Client: What surface of the target does the binder cover?

Consultant: The target is bacterial large ribosomal subunit protein bL27. The binder lies across a face of strands, where hydrophobic side chains sit among basic ones, and reaches the neighboring loops and the tail. All structures and binding effects here are computed, not measured.

Client: These are the sequences, and every mutation I name is in the binder.

Target: MGRKKQGNGRDSNSKRLGTKIFDGQFVKPGNIIVRQRGTKILPGRGTKIGKDYTIYSVVEGIVKFTKRNGRSVANVLPLKDDKVRAFNS

Starting binder: SQEEKERAAYERFKGNMAEKKKLLAAVGFGEAALREHLVLDLLDEAGSDSPAAEAEAERIAGKYTKAELADEVAKSMSDMEFVNMYLGLNQ

Computed backbone of the complex, before any changes:
């Protein structure tokens, strides 16, 4: 029987499943927000979902998780960061 | 340590609307981003993703001035969201 050992594991391409980036954290295009095995979390504004159900950002911005119909949705709110230096007081 | 930085940031923003609004401005929350955040908040409150719910949320959010949006967003975001944004500025 030539079945792949460990091929049914949830960690073949990732050290750990779950949310990698949380509410309020900055992301850039391509940053992974969620690694999951199915659509437990849905993609929302500013995000896309890959073939492996990974949700990633397609814009630069701030992560915001919401719920719709009892389902979690990962969003990214696009921001321009031209005033960052003014906060330090 | 990281834990000390998080705790200090938490204490800075907890219950402090003025500091929260300053941070929103500093990270670049402009009128469009603030309005989009309010739309998402309204959809959360409605518990619906229907086109009608989305249209209503957009209609409501469209009536807010930028100052009103800043107040609503600062009130609705969790203290941890502000901690995360603040610490992210210093990455």

What does D44E+N84R do? Asp44 touches target Thr66 and hydrogen-bonds to the Lys67 backbone. Asn84 lies against target Gly24 and Gln25 and hydrogen-bonds to the Asp23 backbone.

Consultant: The pair is predicted to strengthen binding and becomes the parent sequence, the design to beat. Both residues keep those contacts, and Arg84 also reaches target Phe22. Its longer side chain may cover more surface, though either mutation could be responsible.

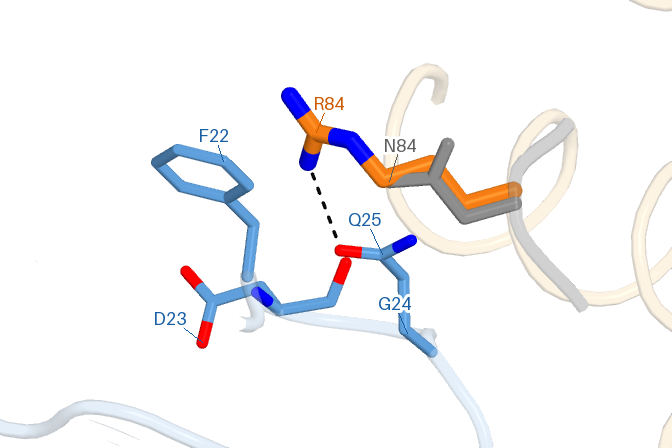
N84R beside target Phe22, Asp23, Gly24 and Gln25, with the old side chain gray, the new one orange and target residues blue. Here and below, any dashes link polar atoms that lie close in one sampled model; only those that persist from model to model count as bonds in the text.

Client: Next is V39K+E44Q+R84H. Val39 grazes target Arg45, while Glu44 and Arg84 hold the contacts just described.

Consultant: This variant comes out far behind in the prediction, with no reliable placement on the target. Adding a lysine and removing an acid probably suits this basic face poorly, but the loss of Arg84 may matter too.

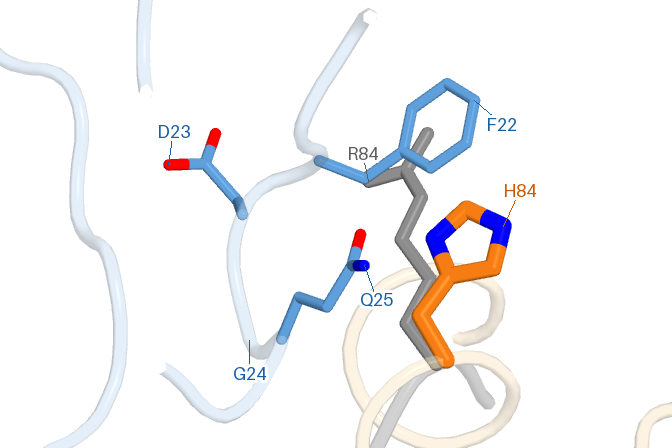
R84H with target Phe22, Asp23, Gly24 and Gln25.

Client: And H37W+G88A? His37 rests on target Lys64 and Leu77, and Gly88 only brushes Phe26.

Consultant: Predicted binding weakens sharply. Trp37 keeps the same partners, and Ala88 lightly touches target Gly24, Phe26 and Ile62. Binder Arg12, Phe13 and Lys22 all lose target Phe87. The added methyl at 88 might disturb the fit, but this variant cannot separate the mutations.

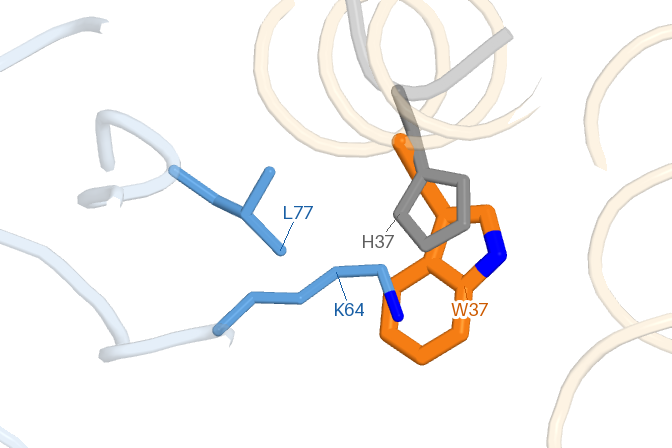
H37W with target Lys64 and Leu77.

Client: What about A26M+G47S+Y86L? Ala26 has a backbone hydrogen bond with target Arg85, and Tyr86 bonds to Asn88. Both touch target Phe87, while Gly47 skims Asn69.

Consultant: The prediction puts it far behind. The binder shifts, Met26 and Leu86 find no stable partner, and Ser47 only skims target Arg68 and Asn69. Other contacts with target Phe87 vanish too, suggesting that the pocket around that ring is disrupted.

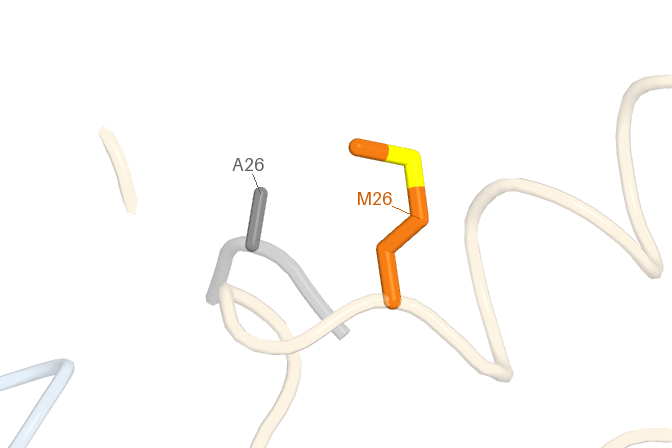
A26M, with the old binder laid onto the new pose and no target residue near enough to draw.

Client: How does E19Y+K22I fare? In the binder's second helix, Glu19 just reaches target Phe87 and Lys22 lies against it.

Consultant: It is predicted to weaken binding greatly. Neither new residue holds on to the target, and binder Arg12 and Phe13 lose Phe87. Greasier side chains apparently don't suffice here; the flexible stem of lysine may fit the ring better than branched isoleucine.

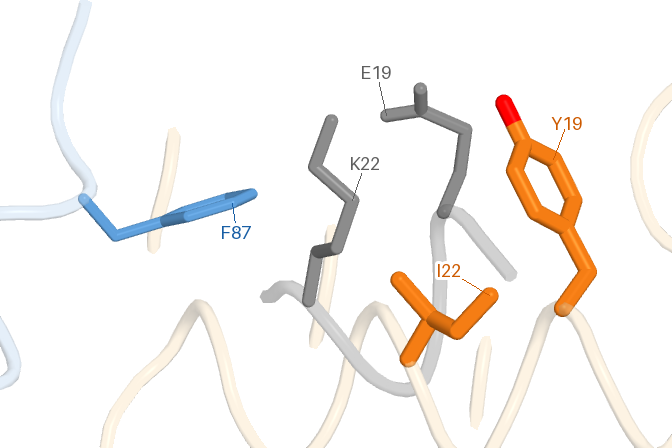
K22I and E19Y with target Phe87.

Client: Then E36S+E58D. Both glutamates form salt bridges with target Arg45, and Glu36 also touches Leu77 and Pro78.

Consultant: That falls far behind in the prediction, and no dependable bound arrangement emerges. Removing one charge and shortening the other side chain plausibly undermines the acidic cluster around the arginine.

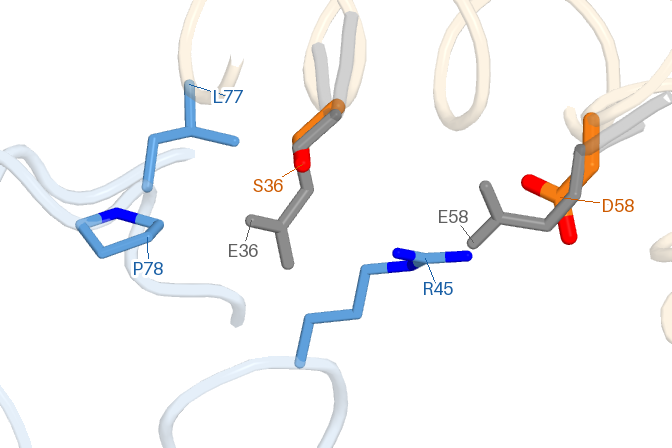
E36S and E58D with target Arg45, Leu77 and Pro78.

Client: What happens with E19Y+L23E+F29A? Glu19 brushes target Phe87, Leu23 presses on it, and Phe29 covers target Ile62, Leu77 and Leu79.

Consultant: Binding is predicted to be much weaker, and the binder's position is uncertain. Alanine cannot cover that hydrophobic patch as phenylalanine does, and Glu23 puts a charge where a nonpolar contact belongs. Either could be costly, and Tyr19 may contribute.

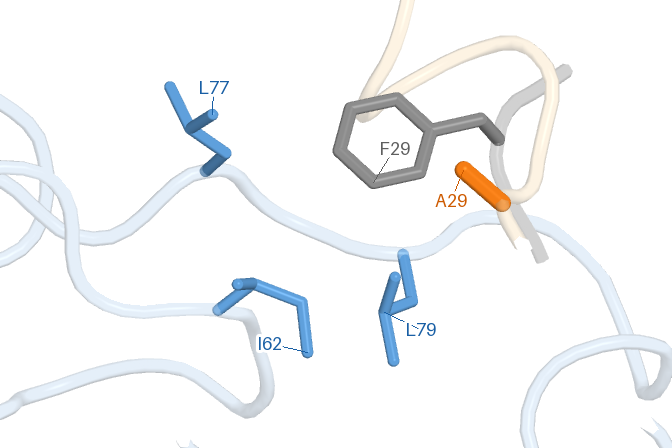
F29A with target Ile62, Leu77 and Leu79.

Client: And R12F+L43W? Arg12 touches target Phe87 and hydrogen-bonds to Asn88, while Leu43 is at the edge of target Arg68.

Consultant: This one comes out behind in the prediction. Trp43 settles against target Arg68, but Phe12 has no lasting contact, and binder Phe13, Lys22 and Leu23 lose Phe87. The looser hold on the tail seems to outweigh the new packing.

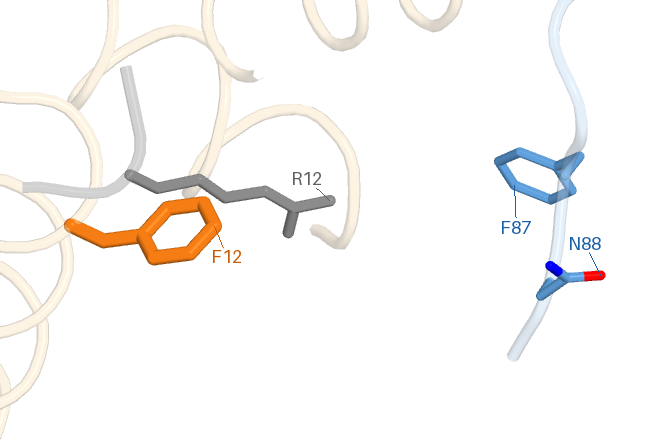
R12F with target Phe87 and Asn88.

Client: Now Q2R+G28V+E81A. Gln2 has no regular partner, and Gly28 grazes target Leu79 and Lys80. Glu81 touches target Asp23 and Gly24 and salt-bridges to Lys64.

Consultant: Together they are predicted to strengthen binding, giving a new parent sequence. Val28 meets target Ile62 and makes a backbone hydrogen bond with Lys80, while Arg2 brushes Phe22 and Gln25. Ala81 gives up the salt bridge but removes a negative charge beside target Asp23. That relief and the new packing may both help, despite some lost contact with target Phe87 and Phe26.

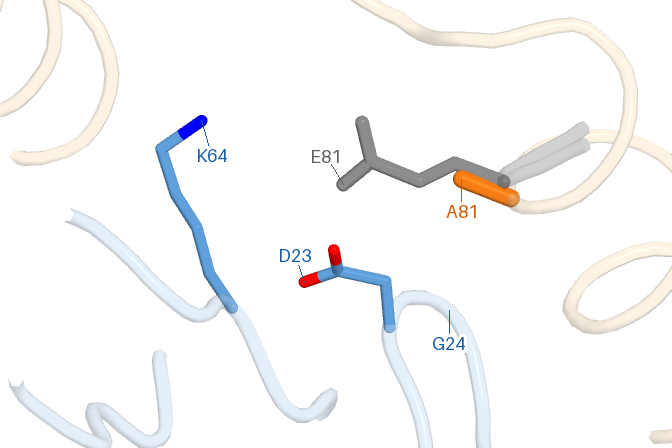
E81A with target Asp23, Gly24 and Lys64.

Client: What of V27N+E36D+H37W? Val27 lightly touches target Lys80, Glu36 pairs with Arg45, and His37 sits on Lys64 and Leu77.

Consultant: The prediction is for weaker binding. The binder shifts, and Asp36 touches target Leu77 rather than bridging to Arg45, though Trp37 keeps its partners. Asn27 makes no firm contact, and its neighbors Ala26 and Val28 lose their hydrogen bonds to target Lys80, which may explain the decline.

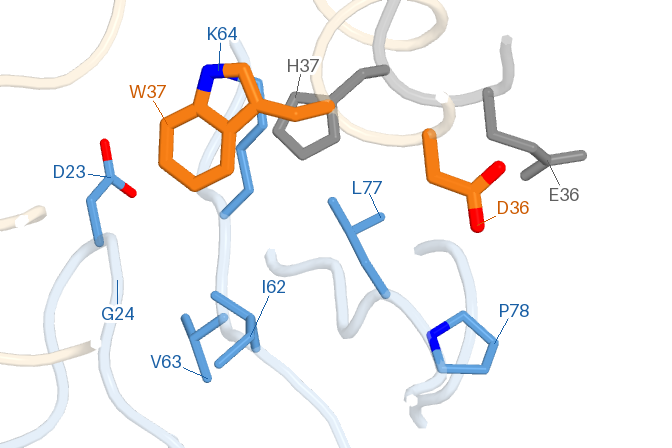
H37W and E36D with target Asp23, Gly24, Ile62, Val63, Lys64, Leu77 and Pro78.

Client: And E36D+H37W alone, at those same contacts with target Arg45, Lys64 and Leu77?

Consultant: It comes out ahead in the prediction and takes over as the parent sequence. Asp36 keeps the Arg45 salt bridge, and binder Asp49 gains one with target Arg68. Trp37 probably covers target Leu77 and the Lys64 stem more fully than histidine, although the credit belongs to the pair. The comparison singles out V27N as the previous variant's liability, and shows that tryptophan can fit at 37.

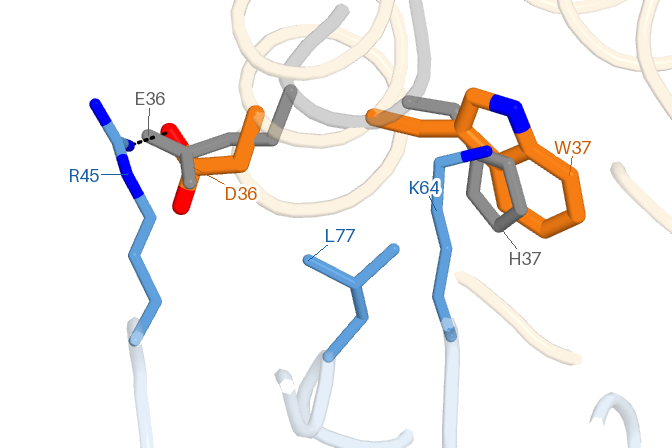
H37W and E36D with target Arg45, Lys64 and Leu77.

Client: How about R2N+V28F+V39E? Arg2 now hydrogen-bonds to target Gln25, Val28 contacts Ile62 and Lys80, and Val39 skims Arg45.

Consultant: These are predicted to weaken binding. Glu39 gains a salt bridge with target Arg45, but Asn2 loses Gln25. Phe28 keeps its backbone bond yet trades target Ile62 for Phe87, which binder Lys20, Leu23 and Leu24 no longer touch. The larger ring may displace them.

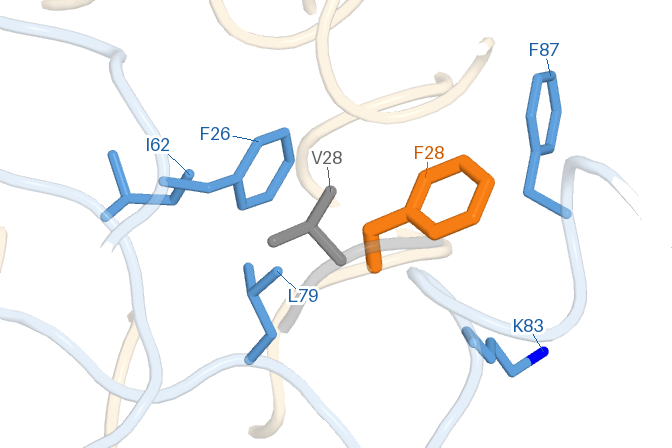
V28F with target Phe26, Ile62, Leu79, Lys83 and Phe87.

Client: Next, L40V+L89I. Leu40 nestles among target Arg45, Lys64, Asn75 and Leu77, and Leu89 lies on target Phe26 and Phe87.

Consultant: Predicted binding drops steeply. Val40 touches target Arg45, Lys64 and Thr66 but loses Asn75 and Leu77, and Ile89 engages neither ring. Both replacements branch close to the backbone, so leucine's shape and reach probably matter beyond its hydrophobicity.

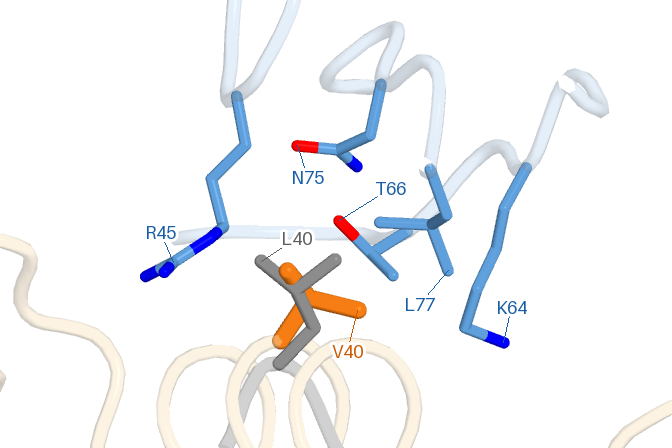
L40V with target Arg45, Lys64, Thr66, Asn75 and Leu77.

Client: And K20W+E54K+A81H? Lys20 leans on target Phe87, Glu54 salt-bridges to Arg45, and Ala81 touches Asp23.

Consultant: In the prediction it trails the parent sequence. Trp20 stays on target Phe87, and His81 hydrogen-bonds to Asp23 while touching Gly24 and Lys64. Lys54 loses target Arg45, making that charge reversal the likeliest cost.

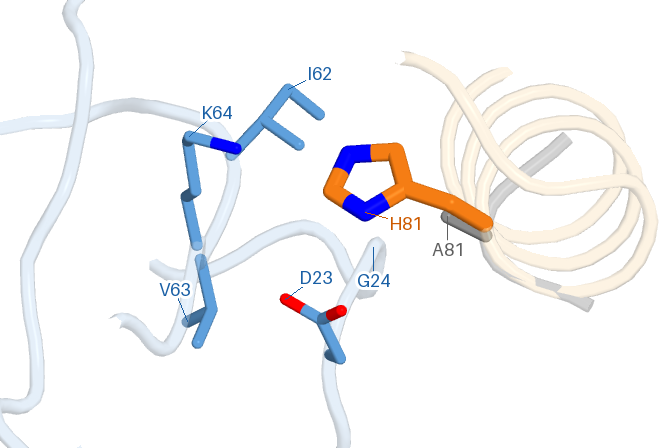
A81H with target Asp23, Gly24, Ile62, Val63 and Lys64.

Client: What does L24A+D36N do? Leu24 contacts target Phe87, and Asp36 has its salt bridge with Arg45.

Consultant: Predicted binding is essentially unchanged, and the parent sequence stays. Ala24 still reaches target Phe87, and Asn36 hydrogen-bonds to Arg45. A neutral partner seems adequate there, perhaps because binder Glu54 and Glu58 still supply charge.

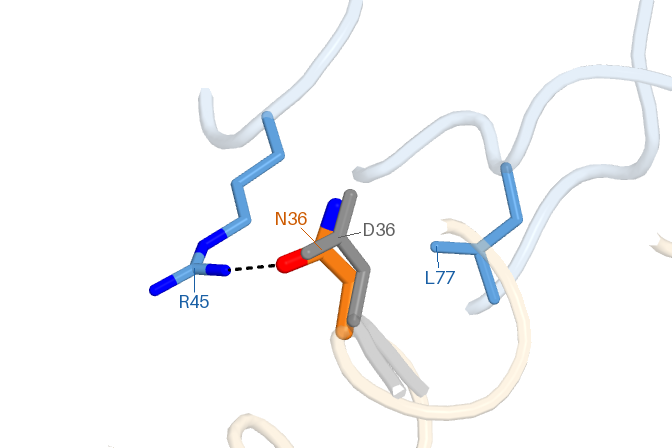
D36N with target Arg45 and Leu77.

Client: Then R2E+S76D? Arg2 bonds to target Gln25, and Ser76 just reaches target Lys64.

Consultant: That is predicted to weaken binding substantially. Asp76 forms a salt bridge with target Lys64, while Glu2 loses Gln25. Asparagine at 2 also loses that bond, so arginine may be useful there, but the contacts don't explain so large a drop.

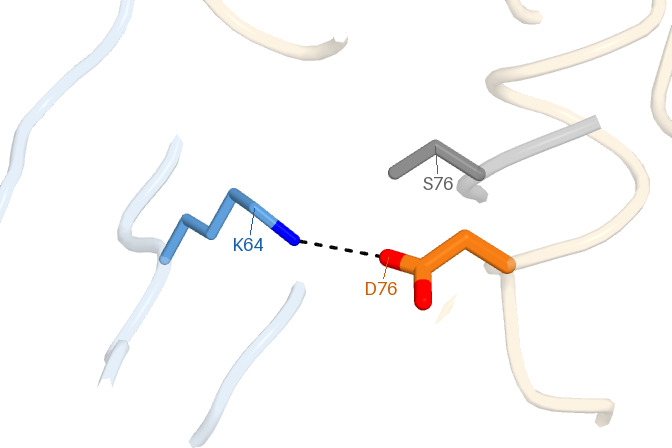
S76D with target Lys64.

Client: And L23M+A26G? Leu23 touches target Phe87, and Ala26 has a backbone hydrogen bond to Lys80.

Consultant: It comes out about level in the prediction and is not kept. Gly26 preserves the bond, which needs no side chain. Met23 slips off target Phe87, as do binder Lys20 and Leu24, suggesting some slack in how that ring is held.

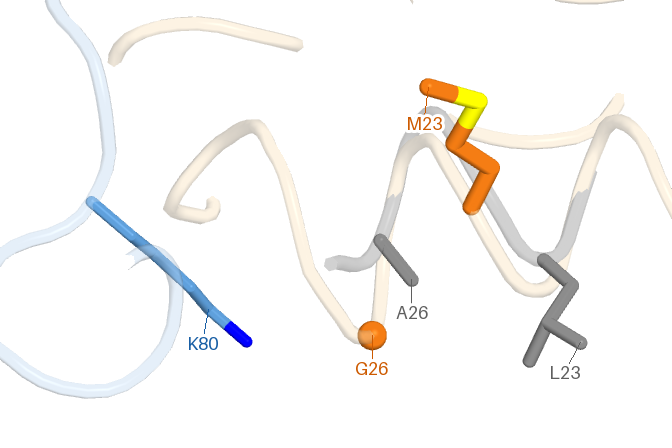
A26G and L23M near target Lys80, with the old binder laid onto the new pose.

Client: Which design is best overall?

Consultant: The one carrying Q2R+G28V+E36D+H37W+D44E+E81A+N84R. It comes out far ahead of the start in the prediction, with a confidently modelled interface.

Final binder: SREEKERAAYERFKGNMAEKKKLLAAVVFGEAALRDWLVLDLLEEAGSDSPAAEAEAERIAGKYTKAELADEVAKSMSDMAFVRMYLGLNQ

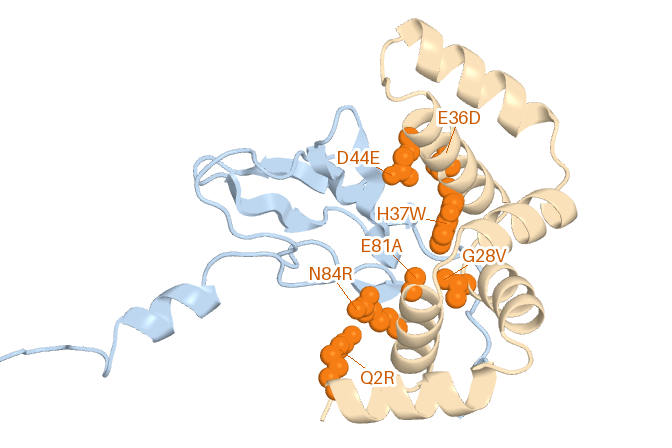
The whole final complex, with the target pale blue, the binder pale orange and side chains that differ from the start as orange spheres.

Client: So what does this target want from a binder?

Consultant: The predictions favor a hydrophobic center, with binder Val28, Phe29, Trp37, Leu40 and Met85 covering target Ile62, Leu77 and the Lys64 stem, and Leu89 against Phe26 and Phe87. Around it they favor acids facing basic residues: binder Glu54 and Glu58 at target Arg45, Asp41 at Lys64, and Asp49 at Arg68. Position 36 accepts aspartate or asparagine.

At the edges, they favor binder Glu44 by the target Lys67 backbone, Arg2 and Arg84 near Gln25, and a small, neutral residue at 81 beside Asp23. Binder Val27 is worth keeping, probably to support the neighboring backbone bonds to target Lys80.

They argue against shrinking Phe29 or Leu40, adding positive charge near target Arg45, and extensively reshaping the pocket for Phe87, though those lessons come from combined mutations. An extra salt bridge or a bigger ring does not by itself ensure stronger predicted binding.